A binder for this site on the Paracoccus phage gp6-like head-tail connector protein faced a mixed chemical surface, with hydrophobic side chains lying among charged residues and polar backbone groups. Covering such a surface means displacing water, which is favorable around nonpolar atoms but costly for polar ones left without a partner.

The target sequence was: MKVLTDIVGLPISASELIDHIPFDPEAAPKLQALIEAAVSVVETATNRPMMRREVEIELPACGWSLFWLPCAPVIALRDAEGAELISGFNEPRIRRGTYAGETIIAEVGYEHRDRIPRQMRQAVILLVKEWLETEISVGERYDAPVLSFGFHRLIKQVKYTRPQVLC

The starting minibinder was: SERRRELRRLKKEILDIIEELEQKYPDPEMEFFNNLVREEVKEADESSIPSLERLLKQFRKHLERKKREYEEANQ

Predicted complex (target, then binder):
């Protein structure tokens, strides 16, 4: 799955951030990098893009009539004449119809920041807080991030998992 | 209504402080956070008043600290 557009904005507000992490202007540049990294970790762990973007998705070569998409939610398909998006918010799948392309472009993520599950926003804040407390620099070290029980519990509640039905 | 007037007042005060900080005490490292606050202010409604009050309190403290630091550095 290849991202085609710039991702604009962040899924958390300034007030949400300062409620959990003391306001410190000297930490501001470090904080930005940590937030962006935490967002990426949460998106990967849940298969849920937060801020909306367009992606290119590879389709099976043949033998499919219904294809379950690798992430949720899916807002719309682009340039997909003949194909139909089904249950985009919950269980996104494509009915092939007459569509013959080997890839498809979709807009994915939440239409509004408010629609992002609270658990995902909380997970981002939790990661940033834990990383700041342990002084881990995501951009300078390749050690695996510390993943707490709290993080895994939040992710489990909202993770999108593809059903194994066809193809 | 009184809540709408309070909302407008909070939004204006926060944005005015950010503008003063950026004009008088420029800090490129704060650009990210200032923009995040601007987005929250833009989307705020009457239910946001407690959150905006907390932001305003923090920005007032931040502005006063910058004023003191500037005066000490230029004496």
């Amino acid at each position: 799955m290849k991202v085609l557009t710039d991702i604009v904005g962040l899924p958390i507000s300034a007030s949400e951030l300062i409620d959990h992490i003391p306001f410190d202007p000297e930490a501001a540049p470090k904080l930005q990098a940590l937030i962006e990294a935490a967002v990426s970790v949460v998106e990967t762990a849940t298969n849920r893009p937060m801020m909306r973007r367009e992606v290119e998705i590879e389709l099976p070569a043949c033998g499919w009539s219904l294809f379950w998409l690798p992430c949720a939610p899916v807002i719309a398909l682009r340039d997909a004449e003949g194909a139909e998006l089904i249950s985009g918010f919950n269980e996104p799948r494509i009915r092939r119809g007459t569509y013959a392309g080997e890839t498809i472009i979709a807009e994915v993520g939440y239409e509004h920041r408010d629609r992002i599950p609270r658990q995902m926003r909380q997970a981002v804040i939790l990661l940033v807080k834990e990383w700041l407390e342990t002084e881990i620099s995501v951009g300078e070290r390749y050690d695996a991030p510390v993943l707490s029980f709290g993080f895994h519990r939040l992710i489990k509640q909202v993770k999108y998992t593809r059903p194994q039905v066809l193809c | 209504s009184e809540r709408r007037r309070e909302l407008r007042r909070l939004k204006k005060e926060i944005l005015d402080i950010i503008e003063e900080l950026e004009q008088k005490y420029p800090d490129p490292e704060m650009e990210f956070f200032n923009n995040l606050v601007r987005e929250e202010v833009k989307e705020a409604d009457e239910s946001s008043i407690p959150s905006l009050e907390r932001l305003l309190k923090q920005f007032r403290k931040h502005l006063e600290r910058k004023k003191r630091e500037y005066e000490e550095a230029n004496q």

All structures and outcomes described here were predicted by computation, and none was measured in an experiment. Each round introduced mutations into the parent sequence, meaning the best design up to that point.

Round 1 combined F32M and R65Q. Phe32, on binder helix 2, lay against target Leu10, Gln32 and Ile35, while Arg65, on helix 3, only grazed target Phe23 and Pro25. In this variant, the predicted interaction was greatly weakened, and no reliable binding pose emerged. Loss of the aromatic ring was the likelier cause, although the two mutations were not separated.

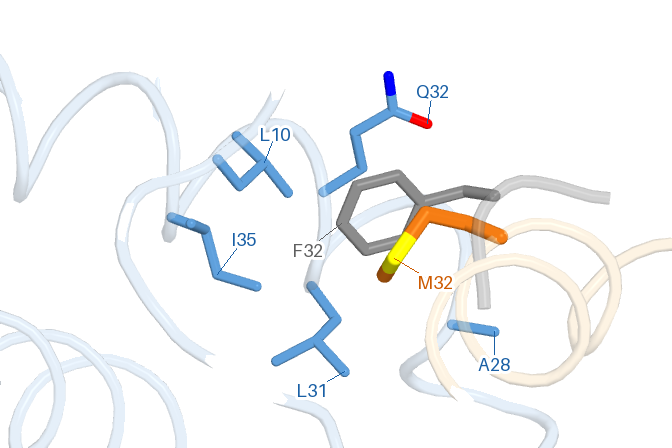
F32M is shown with the old side chain in gray, the new one in orange, and target Leu10, Gln32, Ile35 and their neighbors in blue. Each close-up shows one of several predicted models, with close polar atoms joined by dashes; the text follows the consensus of the predictions, so the two can differ.

Round 2 paired E29S and E43D on helix 2. Binder Glu29 touched target Pro29, and Glu43 formed a salt bridge with target Arg113. The pair appeared favorable to predicted binding and entered the parent sequence. Ser29 still touched the proline, whereas Asp43 had no lasting target contact. These contacts did not explain the gain, and neither mutation could be credited alone.

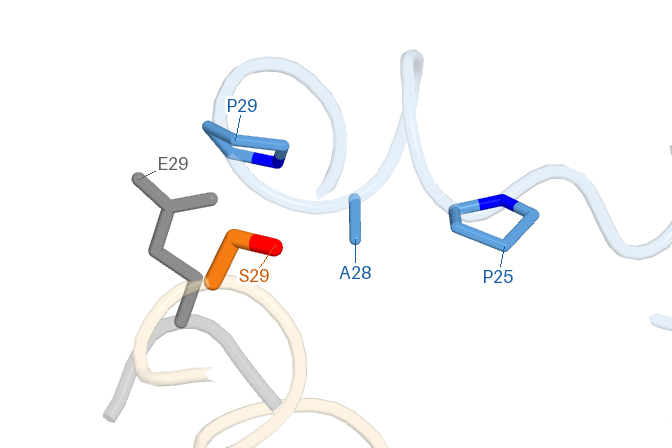
E29S is shown with target Pro25, Ala28 and Pro29.

Round 3 tested S29F and R54H. Binder Ser29 rested on target Pro29, and Arg54, on helix 3, made a salt bridge with target Asp19. Under these mutations, computed affinity fell sharply, and the binder could not be placed with confidence. The shorter, mostly neutral histidine probably lost the charge pairing, though crowding by phenylalanine was also possible.

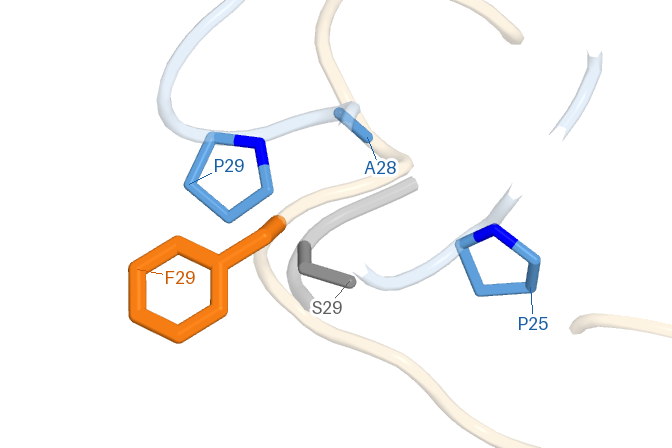
S29F is shown near target Pro25, Ala28 and Pro29.

Round 4 made the single mutation F32S, replacing the ring that met target Leu10, Gln32 and Ile35. Adding it was expected to make binding much weaker. No dependable complex was obtained, suggesting that a small polar side chain could not cover this largely hydrophobic patch.

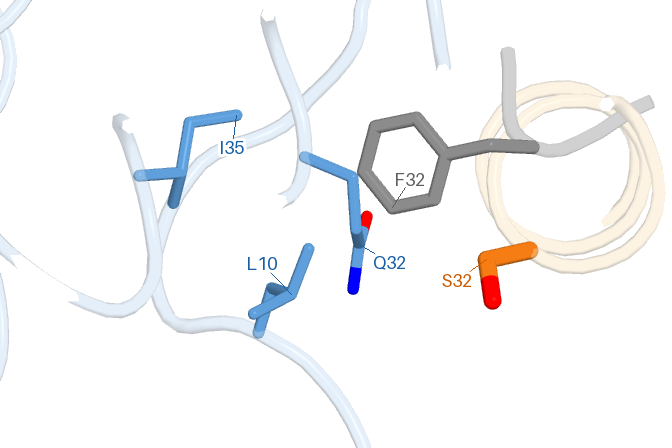
F32S is shown with target Leu10, Gln32 and Ile35.

Round 5 introduced F33I on helix 2, where the parent's Phe33 contacted target Ala14, Ile18 and Phe23. With isoleucine there, the design became a far weaker binder in the prediction and lacked a credible pose. Hydrophobicity alone seemed insufficient, perhaps because a short, branched side chain could not match the reach and flat face of a ring.

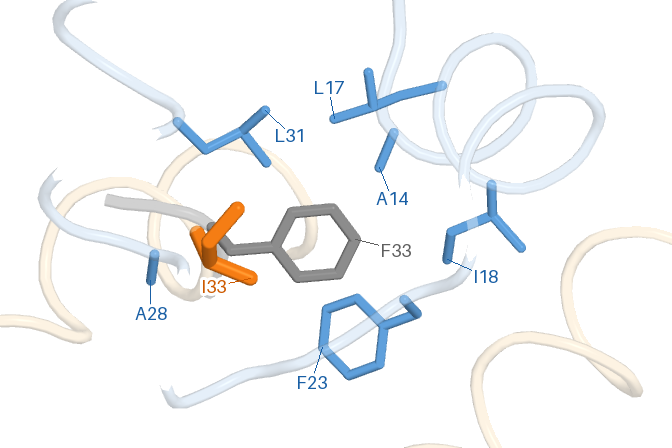
F33I is shown among target residues including Ala14, Leu17, Ile18 and Phe23.

Round 6 tried L55A on helix 3, where binder Leu55 nestled against target Ala14, Ser15 and Ile18. In the L55A variant, the modelled interaction was severely weakened, leaving the binding position uncertain. Alanine's methyl group was probably too short to reach that target helix.

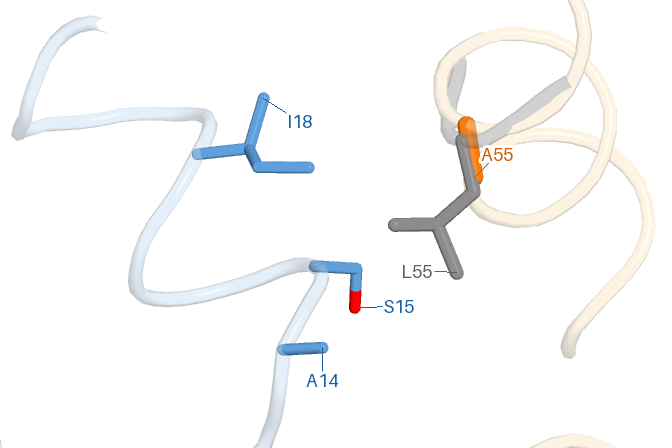
L55A, laid onto the parent's pose, is shown with target Ala14, Ser15 and Ile18.

Round 7 combined S29I and E40T on helix 2. Binder Ser29 touched target Pro29, while Glu40 hydrogen-bonded to the backbone of target Ala14 and Ser15 and to the Ser15 side chain. The combination appeared highly unfavorable to predicted binding and gave no trustworthy pose. A carboxylate suits the exposed backbone NH groups at the start of a helix, where those two target residues sat. Its removal was a plausible cause, but S29I may have contributed.

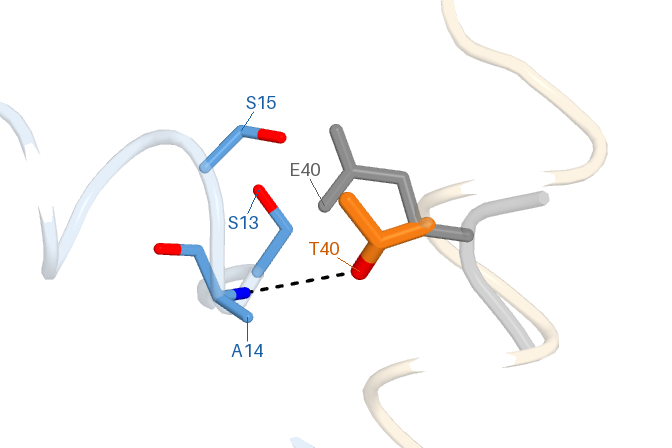
E40T is shown with target Ser13, Ala14 and Ser15.

Round 8 tested F32W at the binder phenylalanine that faced target Leu10, Gln32 and Ile35. Under F32W, predicted affinity went up, and the mutation joined the parent sequence. Trp32 kept those contacts, added target Leu17, Ala28 and Leu31, and hydrogen-bonded to the Ala28 backbone. Binder Phe33 also reached target Leu17, and binder Leu36 reached target Leu10. The larger indole probably filled the patch more completely while supplying an NH donor that phenylalanine lacks.

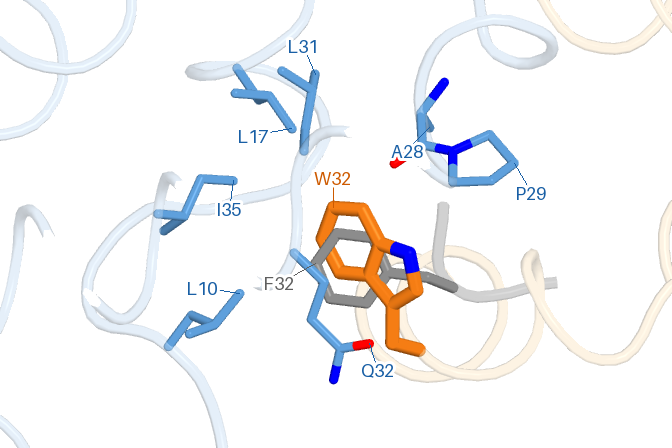
F32W is shown among target residues including Leu10, Leu17, Ala28, Leu31, Gln32 and Ile35.

Round 9 introduced E40D, shortening the binder side chain that hydrogen-bonded to target Ala14 and Ser15. Adding it was expected to leave binding about the same, and the parent sequence kept Glu40. Asp40 retained both backbone bonds but not the bond to the serine side chain, and both it and binder Asp43 formed salt bridges with target Arg113. Elsewhere, binder Trp32 gained target Phe23 and binder Leu55 lost target Ser15. Either length of acidic side chain apparently sufficed.

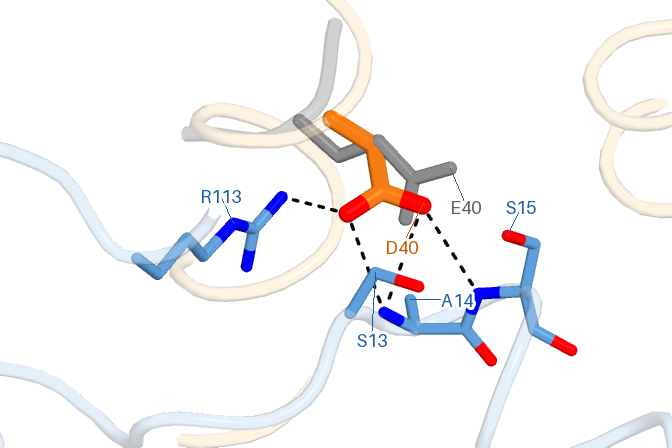
E40D is shown with target Ser13, Ala14, Ser15 and Arg113.

Round 10 tried E40S at the same glutamate, the partner of target Ala14 and Ser15. Once it was introduced, the design became a weaker binder by prediction. Ser40 touched target Ala14 and Ile18 without the former hydrogen bonds, and the pose shifted. Binder Phe33 and Leu36 found new contacts, but Ser29 left target Pro29, and Trp32 lost target Leu17 and its bond to Ala28. The carboxylate had probably helped to hold helix 2 in register.

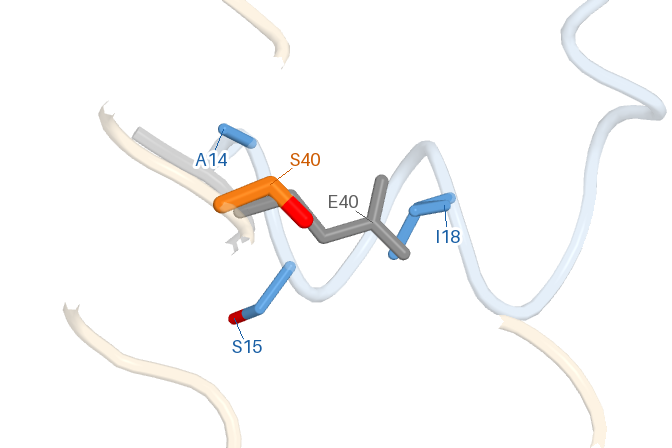
E40S is shown with target Ala14, Ser15 and Ile18, with the parent laid onto the variant's pose.

Round 11 paired W32V and H62E. Binder Trp32 spanned the patch around target Leu10, Ala28 and Ile35, while His62, on helix 3, leaned on target Pro25. In this variant, the computed interaction was drastically weakened, with no convincing bound arrangement. Valine lacked the indole's size and donor, and glutamate may have been repelled by target Asp24 and Glu26, but their shares were unresolved.

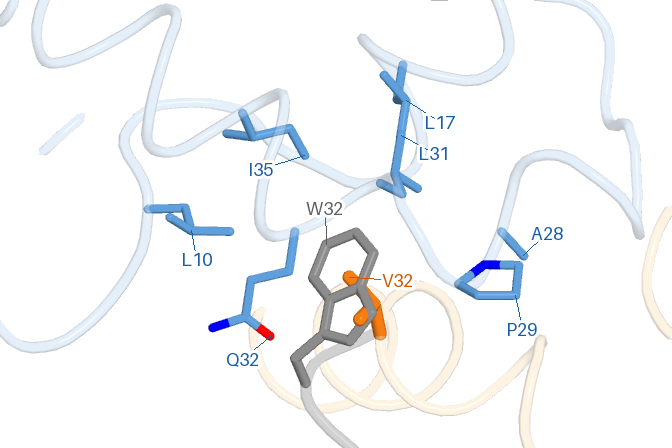
W32V is shown among target residues including Leu10, Leu17, Ala28, Leu31 and Ile35.

Round 12 made L36I on helix 2, where binder Leu36 met target Leu10, Ser13 and Ala14. Placed in the parent sequence, it appeared strongly unfavorable to predicted binding. Ile36 lost target Ser13, and binder Trp32 lost target Leu17, Leu31 and the Ala28 hydrogen bond. Branching closer to the backbone may have disturbed the seating of the tryptophan one helical turn away.

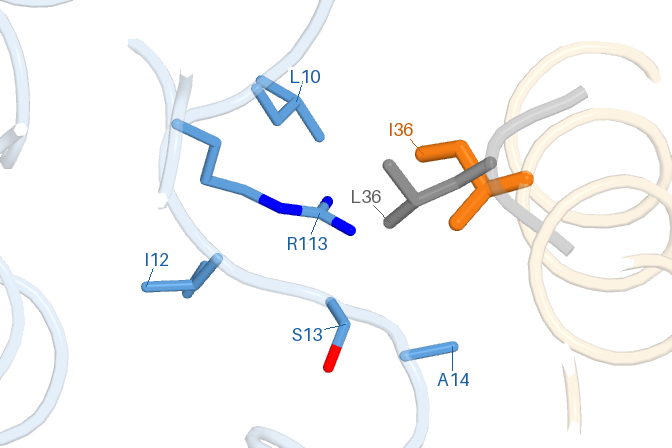
L36I is shown with target Leu10, Ile12, Ser13, Ala14 and Arg113.

Round 13 tested F33W, with the parent's Phe33 now against target Ala14, Leu17 and Ile18. Under F33W, modelled affinity held roughly steady, and the mutation was not kept. Trp33 exchanged target Ile18 for Phe23, and binder Ser51 gained contact with target Ser15 and a hydrogen bond to Asp19. Binder Leu36 and Val37 each lost a packing contact, and Glu40 lost its backbone bond to target Ala14. The gains and losses seemed to cancel.

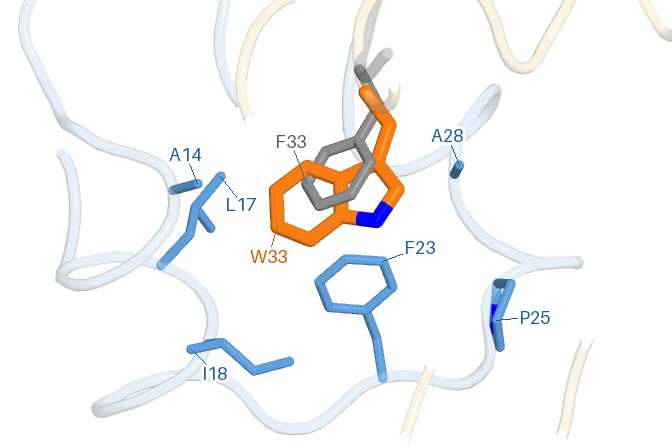
F33W is shown among target residues including Ala14, Leu17, Ile18 and Phe23.

Round 14 introduced H62L at the binder histidine resting on target Pro25. Adding it was predicted to make binding tighter, and it was carried into the parent sequence. Leu62 touched the same proline, so no new partner accounted for the gain. A nonpolar side chain may simply have suited the proline ring better and cost less to remove from water.

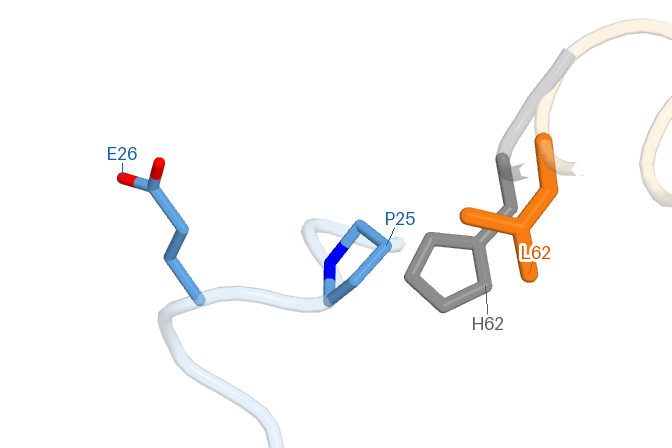
H62L is shown with target Pro25 and Glu26.

Round 15 combined W32F and S51V. Binder Trp32 covered its hydrophobic patch, now including target Phe23, and bonded to target Ala28, while Ser51, on helix 3, only brushed target Ser15. With both mutations, the design became a much weaker predicted binder without a well-defined pose. Losing the indole probably hurt, but earlier designs had docked with Phe32, so valine near the polar Ser15 may have added to the loss.

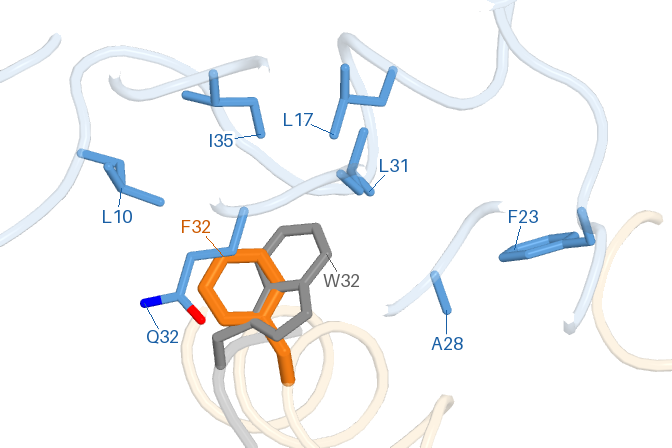
W32F is shown among target residues including Leu10, Leu17, Phe23, Ala28 and Ile35.

The best design overall carried E29S, F32W, E43D and H62L. It was predicted to bind far better than the starting minibinder, with a confidently modelled interface.

Its sequence was: SERRRELRRLKKEILDIIEELEQKYPDPSMEWFNNLVREEVKDADESSIPSLERLLKQFRKLLERKKREYEEANQ

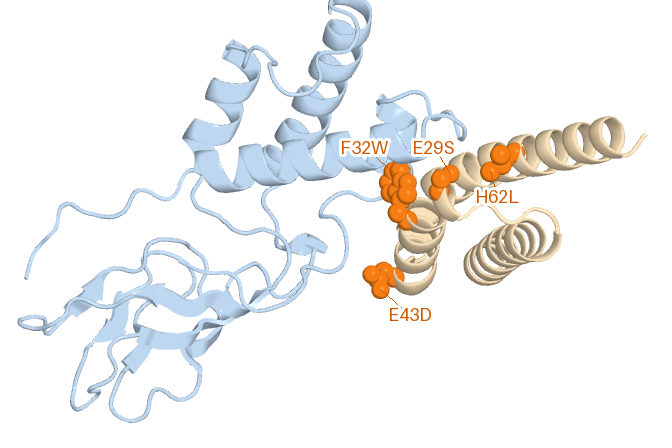
The final complex is shown with the target in pale blue, the binder in pale orange and the mutated side chains as orange spheres.

For this target, the predictions favored a hydrophobic core on binder helix 2: tryptophan at 32 to fill the patch and bond to the target Ala28 backbone, an aromatic ring at 33, and leucine at 36. They also favored glutamate or aspartate at 40, facing the backbone of target Ala14 and Ser15. On helix 3, leucines were preferred at 55 and 62, against target Ile18 and Pro25 respectively. Binder Arg54 and Arg65 added salt bridges to target Asp19 and Glu26, though neither was tested alone.

The predictions argued against serine at binder positions 32 or 40, alanine at 55, and isoleucine at 33 or 36. Side-chain shape appeared to matter alongside hydrophobicity, since even exchanging leucine for its isomer carried a large predicted cost.